# Shaping a minibinder against a DUF493 protein

The target, a DUF493 domain-containing protein from Cryomorphaceae, offers a surface that runs from a pair of helices, across the tail of its chain, and onto a beta sheet with an adjoining loop. A 90-residue minibinder covers this surface, laying its first helix against the target's helices and its second and third along the tail and sheet. All structures here are computed, and each outcome is a judgment of the modelled interface rather than a measurement.

Target sequence: MNESDFERVKRTLDETHDWPAVFLFKFIVPSNIEKIARVEALFNSETAEIRLKESRNGKYTSISAREAMTSSESVLDCYKKASEIEGLIAL

Starting binder: VDERDVSAIALLFLLRLRINGGPEVFRRLREAFEQGDFDEDEKKEIIERAEPAAEILEREAGDDPRGRRIARRLERLIEVLKDMIDEEED

The two are predicted to dock like this:
């Protein structure tokens, strides 16, 4: 997503939400300890509710996080950082 | 939390599609479903997040052929995923 798309998402999020707002993030990554840790590091461990669940055959880990996000920028930053993780699927 | 502004939901879905490397994510997700990589709760959550996005993308696409193609691909994927869940319940 280019910068102008990011600006449109920021504006729309700000128009539709009062901050802070609870967001649900769901990511699926290969079951790799480093990738799981990188996803967990996207969130504040003291305030985020993070649930991990390994797939039946152990190839993937589903990570669900509910966190009170402080701004539209913080939401987009989370997705931007997630995009750096190889093999990640954002739901 | 109500994330149901049509524009915001569609834009977030497009952002997620871009993170996943574009439309190839649909194939990857289908393959993971077929291989049994998710349990039933995970499969249901994935479908629950995808259905509203598909409906919104279809409405927002209007005459845009790219947007319409993406929406149709997502709708087909959702149908396939739902069929897989129904088969497993047997």
């Amino acid at each position: 997503m280019n910068e102008s798309d990011f600006e449109r998402v920021k504006r729309t999020l700000d128009e539709t939400h009062d901050w802070p707002a609870v967001f649900l993030f769901k990511f699926i990554v290969p079951s790799n300890i480093e990738k799981i840790a990188r996803v967990e590091a996207l969130f504040n461990s003291e305030t985020a509710e993070i649930r991990l669940k390994e797939s039946r055959n152990g190839k993937y880990t589903s990570i669900s996080a509910r966190e009170a996000m402080t701004s539209s920028e913080s939401v987009l930053d989370c997705y931007k950082k997630a995009s750096e993780i190889e093999g990640l699927i954002a739901l | 939390v109500d994330e149901r502004d049509v524009s915001a939901i569609a834009l977030l879905f497009l952002l997620r599609l871009r993170i996943n490397g574009g439309p190839e994510v649909f194939r990857r997700l289908r393959e993971a479903f077929e291989q049994g990589d998710f349990d039933e709760d995970e499969k249901k959550e994935i479908i629950e997040r995808a259905e509203p996005a598909a409906e919104i993308l279809e409405r927002e696409a209007g005459d845009d052929p790219r947007g319409r193609r993406i929406a149709r691909r997502l709708e087909r994927l959702i149908e396939v995923l739902k069929d897989m869940i129904d088969e497993e319940e047997d």

Each variant is made from the best design so far, the incumbent, and compared with it. Edits carry forward only when their variant takes over that role.

## Helix 1 and the target's tail

The first variant carries D2Y, in the loop ahead of binder helix 1, and predicted binding is about the same. The aspartate has no lasting partner, and the tyrosine only grazes target V22 and L24. A larger side chain seems to find little to hold at this fringe, so the starting design remains the incumbent.

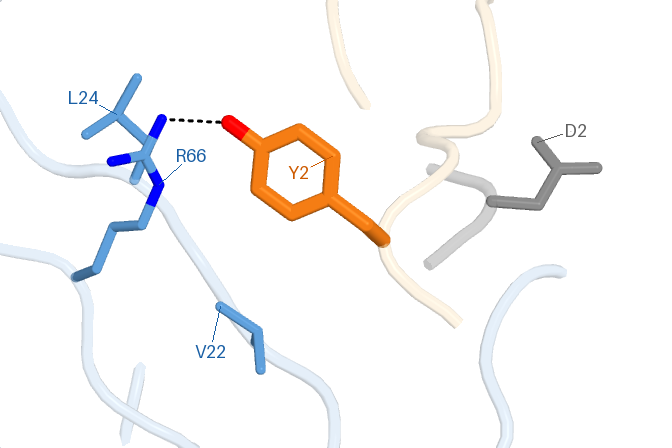
D2Y near target V22, L24 and R66, with the old binder laid onto the new pose, the old side chain in gray, the new in orange and target residues in blue. Only one of the repeated predictions is pictured each time, with dashes for its possible hydrogen bonds; the discussion ignores those that don't recur across predictions.

With L15Y, in helix 1, predicted binding is stronger, and the variant becomes the incumbent. The leucine rests against target M1, F6 and Y79, whereas the tyrosine keeps only M1 in this model, so the local contacts do not explain the gain. Farther away, binder A32 meets target Y60, and the backbone of binder G36 and D37 forms hydrogen bonds with target S55 and R56, while contacts with target G87 and I28 are lost.

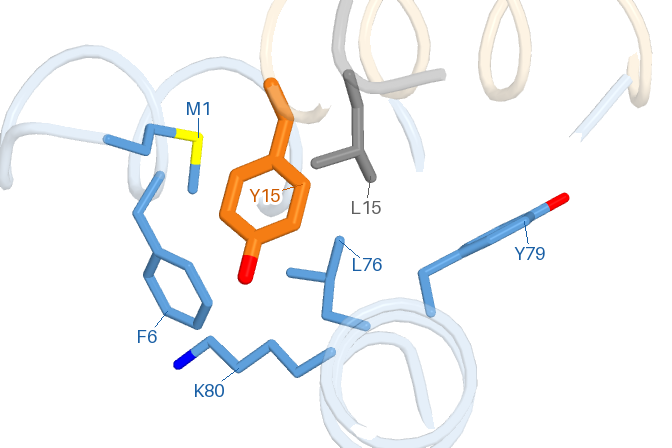
L15Y among target M1, F6, L76, Y79 and K80.

V6E in helix 1, together with I46M and A50Y in helix 3, comes out ahead in the prediction. Binder position 6 has no consistent contact before or after. The methionine gives up target I28 but stays on L91, the last residue of the target chain, and the new tyrosine joins it there. Binder F33 now covers target I28. Fuller enclosure of the terminal leucine may be the benefit, though no single edit can be credited. All three carry forward.

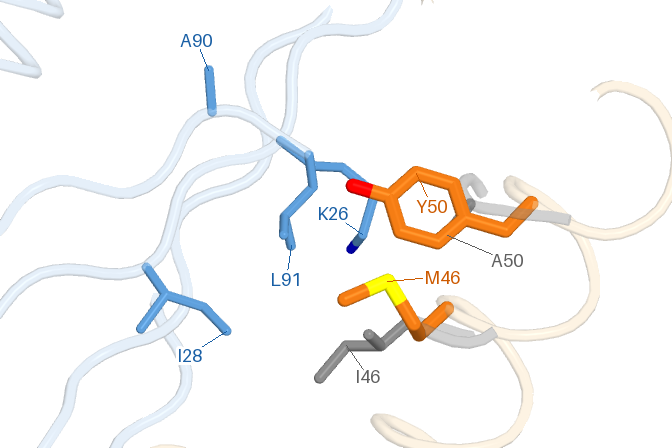
I46M and A50Y beside target K26, I28, A90 and L91.

## Helix 3 along the sheet

E42S and E45W, both in helix 3, make predicted binding much weaker. Binder E42 hydrogen-bonds to target S62, and E45 forms a salt bridge with target K26. The serine merely brushes K26, while the tryptophan lies against K26 and L91 without offering a charge. Binder N20 also loses its hold on the target's tail. Removing both acids beside a lysine plausibly costs more than the added bulk returns, and the pair is dropped.

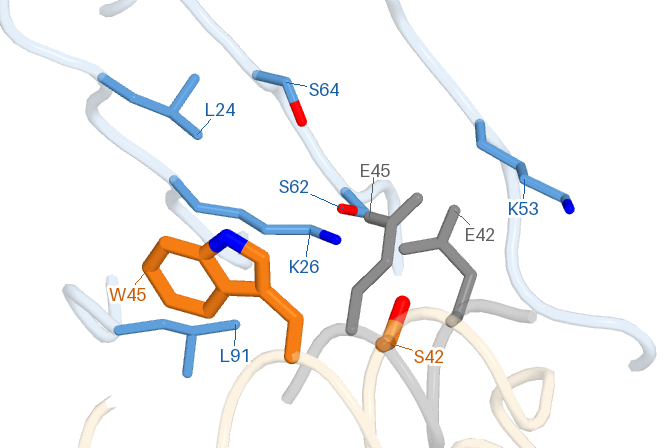
E42S and E45W with target L24, K26, K53, S62, S64 and L91.

The variant combining I19V in helix 1 with R49Q in helix 3 comes out behind in the prediction. Binder I19 sits against target Y79, which the smaller valine hardly reaches. Binder R49 hydrogen-bonds to the backbone of target L24 and L91, linking strand and tail, and leans on K26; glutamine keeps only the contacts with L91. Lost reach at either position could be responsible, and neither edit is kept.

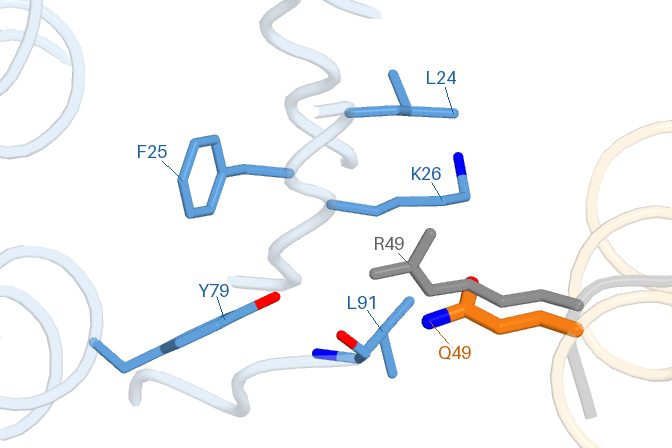
R49Q near target L24, F25, K26, Y79 and L91.

Pairing L29M in helix 2 with R49E gives weaker predicted binding. The methionine retains target I89 but loses L91, and the glutamate keeps none of the arginine's contacts. Glutamate cannot donate hydrogen bonds to backbone oxygens, and the carboxylate ending the target chain may repel it. That is a likely cause, although the methionine could contribute. The incumbent stands.

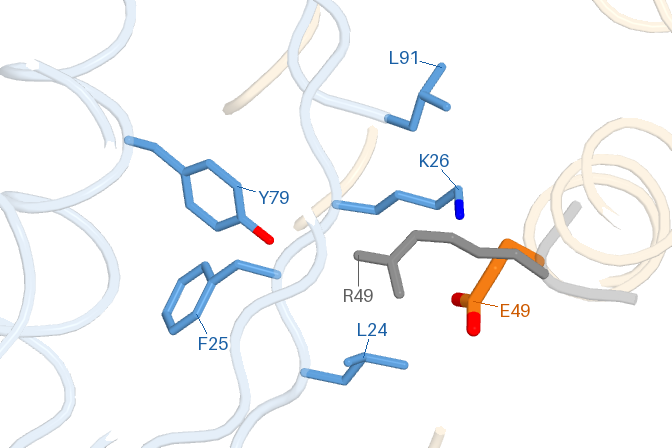
R49E with target L24, F25, K26, Y79 and L91.

## The middle of the interface

R16Q, alone in helix 1, falls behind in the prediction and is discarded. The arginine lies along target Y79, A90 and L91 and hydrogen-bonds to the backbone of L91. Glutamine still touches Y79 and A90 but no longer reaches L91. Binder Y15, which in the incumbent's model now contacts target Y79 and bonds to the backbone of L76, loses both interactions. The target's chain end appears to suit a long, positively charged donor.

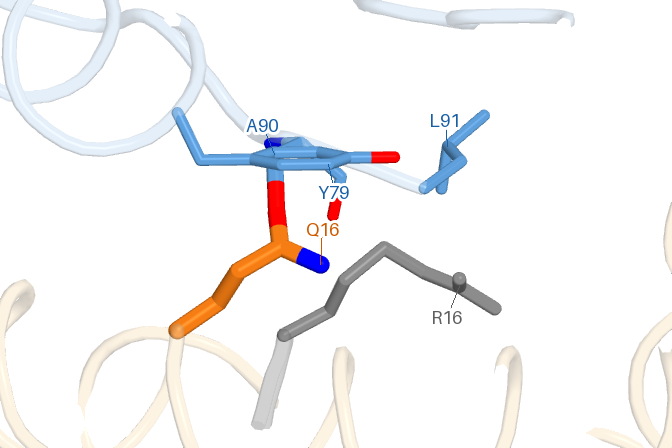
R16Q beside target Y79, A90 and L91.

For F33Y, in helix 2, predicted binding is weaker. Both rings sit against target I28, so the contacts offer no clear explanation. One possibility is that the added hydroxyl is shielded from water without finding a hydrogen-bond partner. The phenylalanine stays.

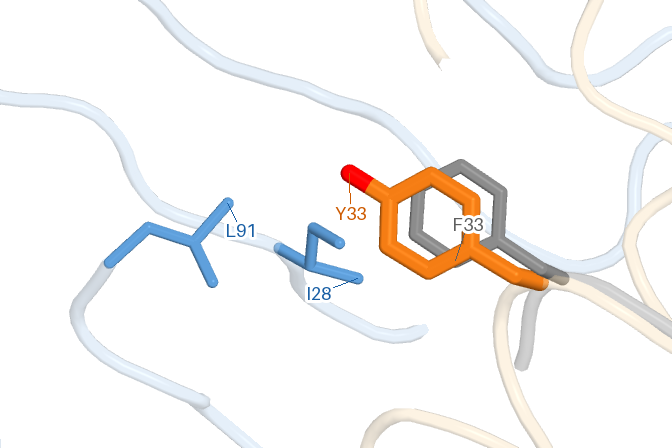
F33Y next to target I28 and L91.

Y15N puts its variant behind in the prediction. In helix 1, the tyrosine spans target M1, L76 and Y79 and hydrogen-bonds to the backbone of L76, while asparagine touches only target V9. Asparagine can form hydrogen bonds too, but it seems too short to reach the same partner and has no ring to cover the nonpolar surface on the way. Tyrosine is retained.

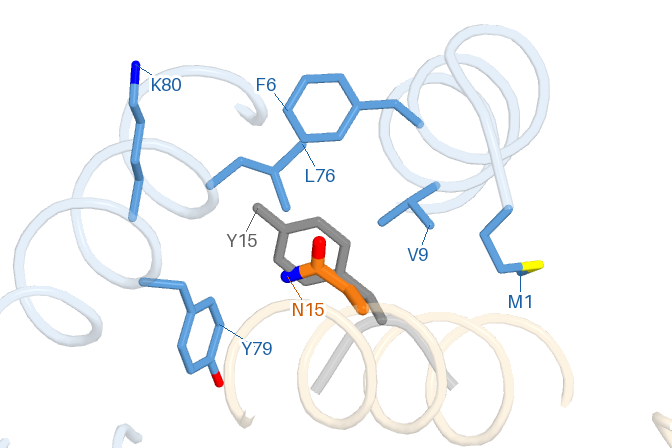
Y15N among target M1, F6, V9, L76, Y79 and K80.

L29I, in helix 2, yields stronger predicted binding and a new incumbent. Leucine and isoleucine both contact target I89 and L91. Nearby, binder A32 gains target I28, while binder N20 loses target I89. These changes do not settle the cause, but branching closer to the backbone may fit this hydrophobic patch more snugly.

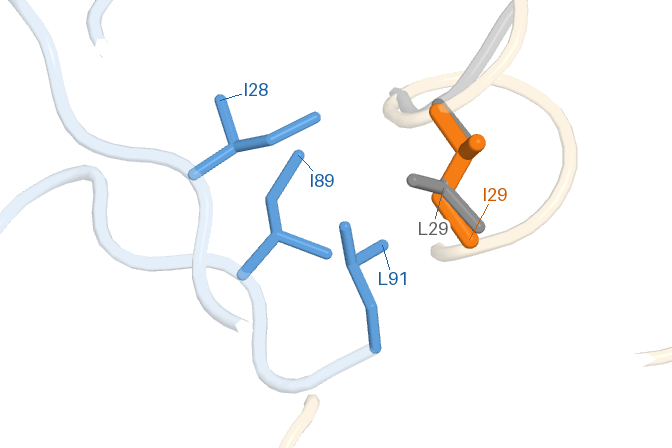
L29I against target I28, I89 and L91.

When R16Q is combined with R28D in helix 2, the variant comes out far behind in the prediction. Glutamine again loses target L91. The aspartate stays against target I89 but lacks the arginine's hydrogen bond to the backbone of L88, and binder Y15 and I19 both slip off target Y79. The setback is larger than for R16Q alone, suggesting that binder R28 also matters, though the incumbent has changed in between. Both arginines remain.

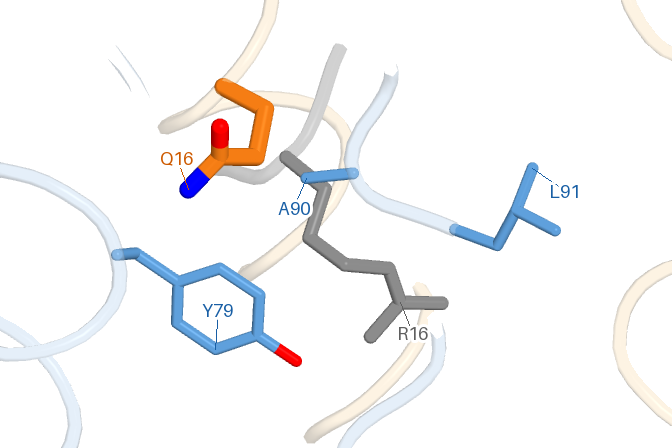
R16Q with target Y79, A90 and L91.

## Helix 1 and the loop across the site

R4E and L11R, both in helix 1, leave predicted binding essentially unchanged. The glutamate has only a glancing contact with target T16, where the arginine rested. At binder position 11, arginine touches target V9 and T12 just as leucine does, perhaps because its long carbon stem can serve the same purpose. The incumbent is kept.

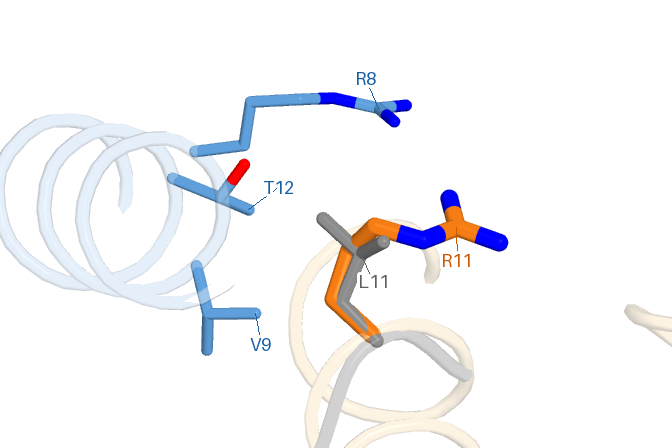
L11R near target R8, V9 and T12.

With N20V, toward the end of helix 1, predicted binding is weaker. The asparagine sits against target A90 and hydrogen-bonds to its backbone, whereas valine finds no regular partner. Neighbouring binder I19 also loses target Y79. Although the tail's side chains are hydrophobic, its backbone is polar, which probably explains the preference for an amide here. The edit is set aside.

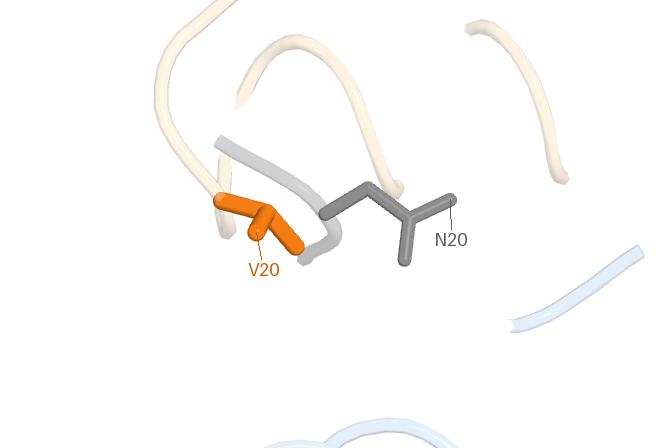
N20V with the old binder laid onto the new pose and no target residue close enough to draw.

L11R in helix 1 plus Q35E in helix 2 comes out ahead in the prediction, and both edits enter the incumbent. The arginine keeps target T12 but loses V9. The glutamate preserves a hydrogen bond from its own backbone to target N57 and adds one to Y60, while binder F38 gains target E54. An acid should suit this loop, which carries target R56 and K59. Q35E is the likelier contributor, given the earlier tie involving L11R, but neither edit is tested alone.

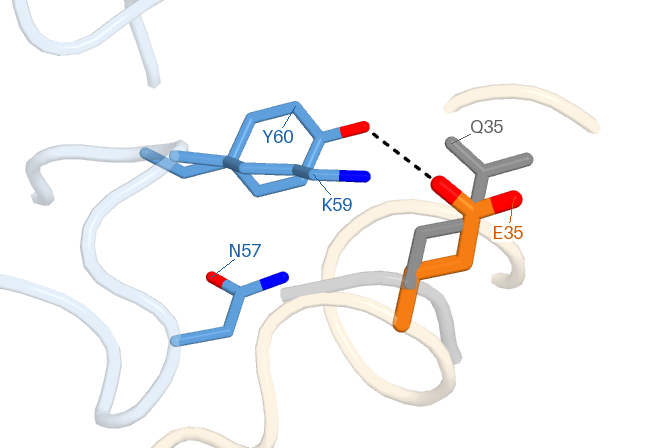
Q35E beside target N57, K59 and Y60.

A32V in helix 2 and E42T in helix 3 finish about level with the incumbent in the prediction and are not adopted. Valine covers target I28 and Y60 as alanine does. Threonine gives up the glutamate's salt bridge to target K26 and hydrogen bond to S62, only skimming K53 and S62. Unless the valine compensates, binder E42 looks replaceable, which hints that the large setback from E42S with E45W owes more to position 45.

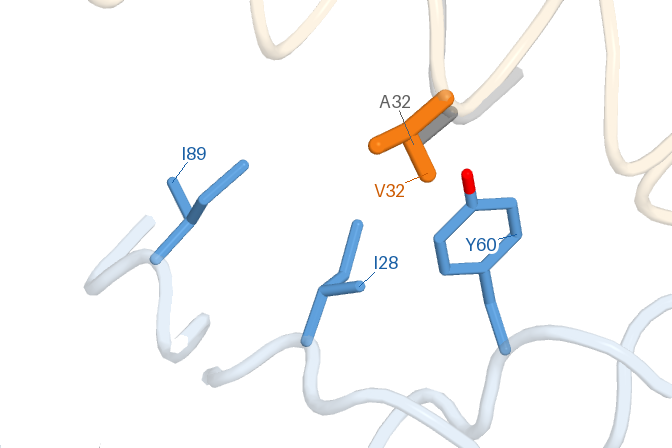
A32V with target I28, Y60 and I89.

## Facing the target's helices

A8N and Y15V, both in helix 1, result in weaker predicted binding. The asparagine makes a hydrogen bond to target T16, which alanine scarcely touches. The valine, however, contacts only target M1 and V9, giving up the tyrosine's contacts with L76 and Y79 and its bond to the L76 backbone. The edits are not separated, but the result agrees with Y15N, where a short side chain misses the same helix. Neither carries forward.

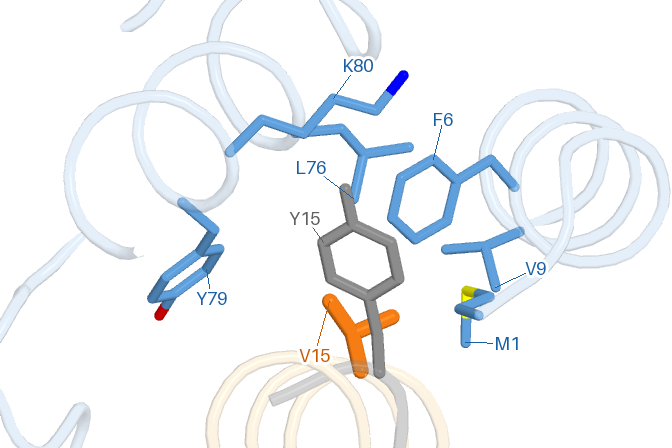
Y15V among target M1, F6, V9, L76, Y79 and K80.

A10G, in helix 1, makes no appreciable difference to predicted binding. Neither residue engages the target. Elsewhere, like charges draw close, binder R11 to target R8 and binder K43 to target R56, without an evident net cost. The incumbent keeps its alanine.

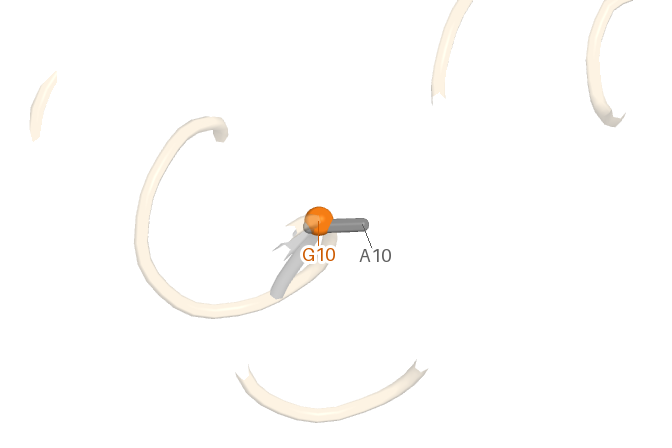
A10G, with no target residue near enough to be drawn.

I19L in helix 1, together with I56G in helix 3, gives stronger predicted binding, and both edits are kept. Where isoleucine touches only target Y79, leucine reaches M1, Y79, K80 and S83. Binder L12 also picks up target Y79, binder Y15 trades target V9 for F6, and binder R11 hydrogen-bonds to target T12. Binder position 56 has no stable contact either way. A better fit for leucine is the natural inference, consistent with valine's poor reach earlier, though an indirect effect of the glycine cannot be excluded.

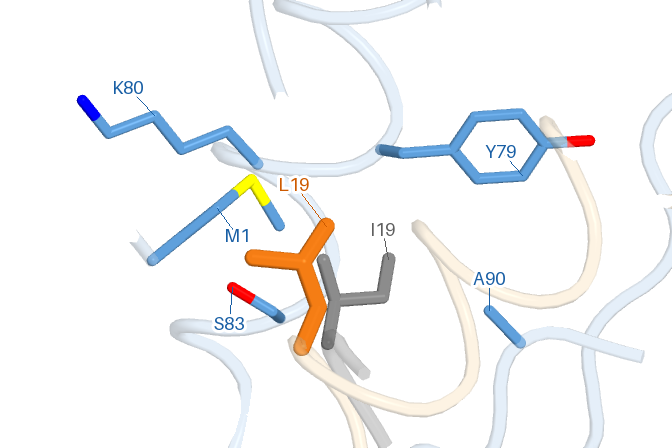
I19L among target M1, Y79, K80, S83 and A90.

## The whole interface

That variant is the best overall, and it comes out far ahead of the starting design in the prediction, with a confidently modelled interface. It carries V6E, L11R, L15Y, I19L, L29I, Q35E, I46M, A50Y and I56G.

Final binder: VDERDESAIARLFLYRLRLNGGPEVFRRIREAFEEGDFDEDEKKEMIERYEPAAEGLEREAGDDPRGRRIARRLERLIEVLKDMIDEEED

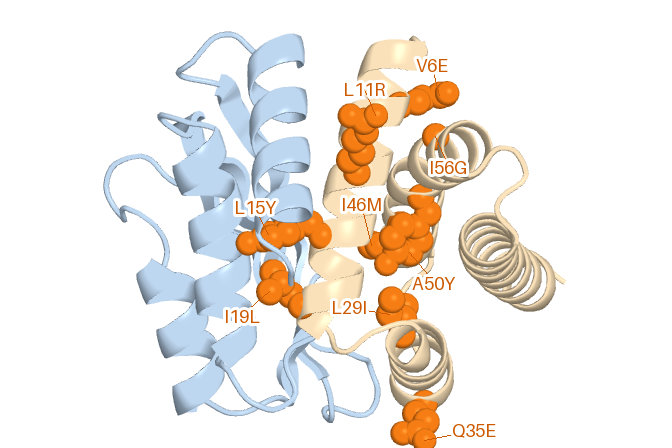
The whole final complex, with the target in pale blue, the binder in pale orange and side chains that differ from the start as orange spheres.

Against the target's helices, the predictions favor side chains with reach and nonpolar surface. Tyrosine at binder position 15 covers target M1, F6, L76 and Y79 and bonds to the L76 backbone, with leucines at binder positions 12 and 19 flanking it. Over target I28, I89 and L91, exact shape and polarity seem to count: isoleucine is preferred to leucine at binder position 29, and phenylalanine to tyrosine at 33.

Along the target's tail, they favor hydrogen-bond donors that reach the backbone. The evidence is clearest for binder R16 and N20, each tested alone, while paired edits support R28 and R49. On the target's positively charged sheet and loop, the best model uses acids, with binder E45 beside target K26 and R51, and binder E35 beside target K59 and Y60. Binder E42 appears less essential, and positions 2, 4, 10 and 11 seem tolerant of the changes tried.

The predictions argue against short side chains at binder position 15, against removing the donors along the tail, and against stripping both acids from positions 42 and 45. They favor keeping those polar links while refining the hydrophobic fit between them.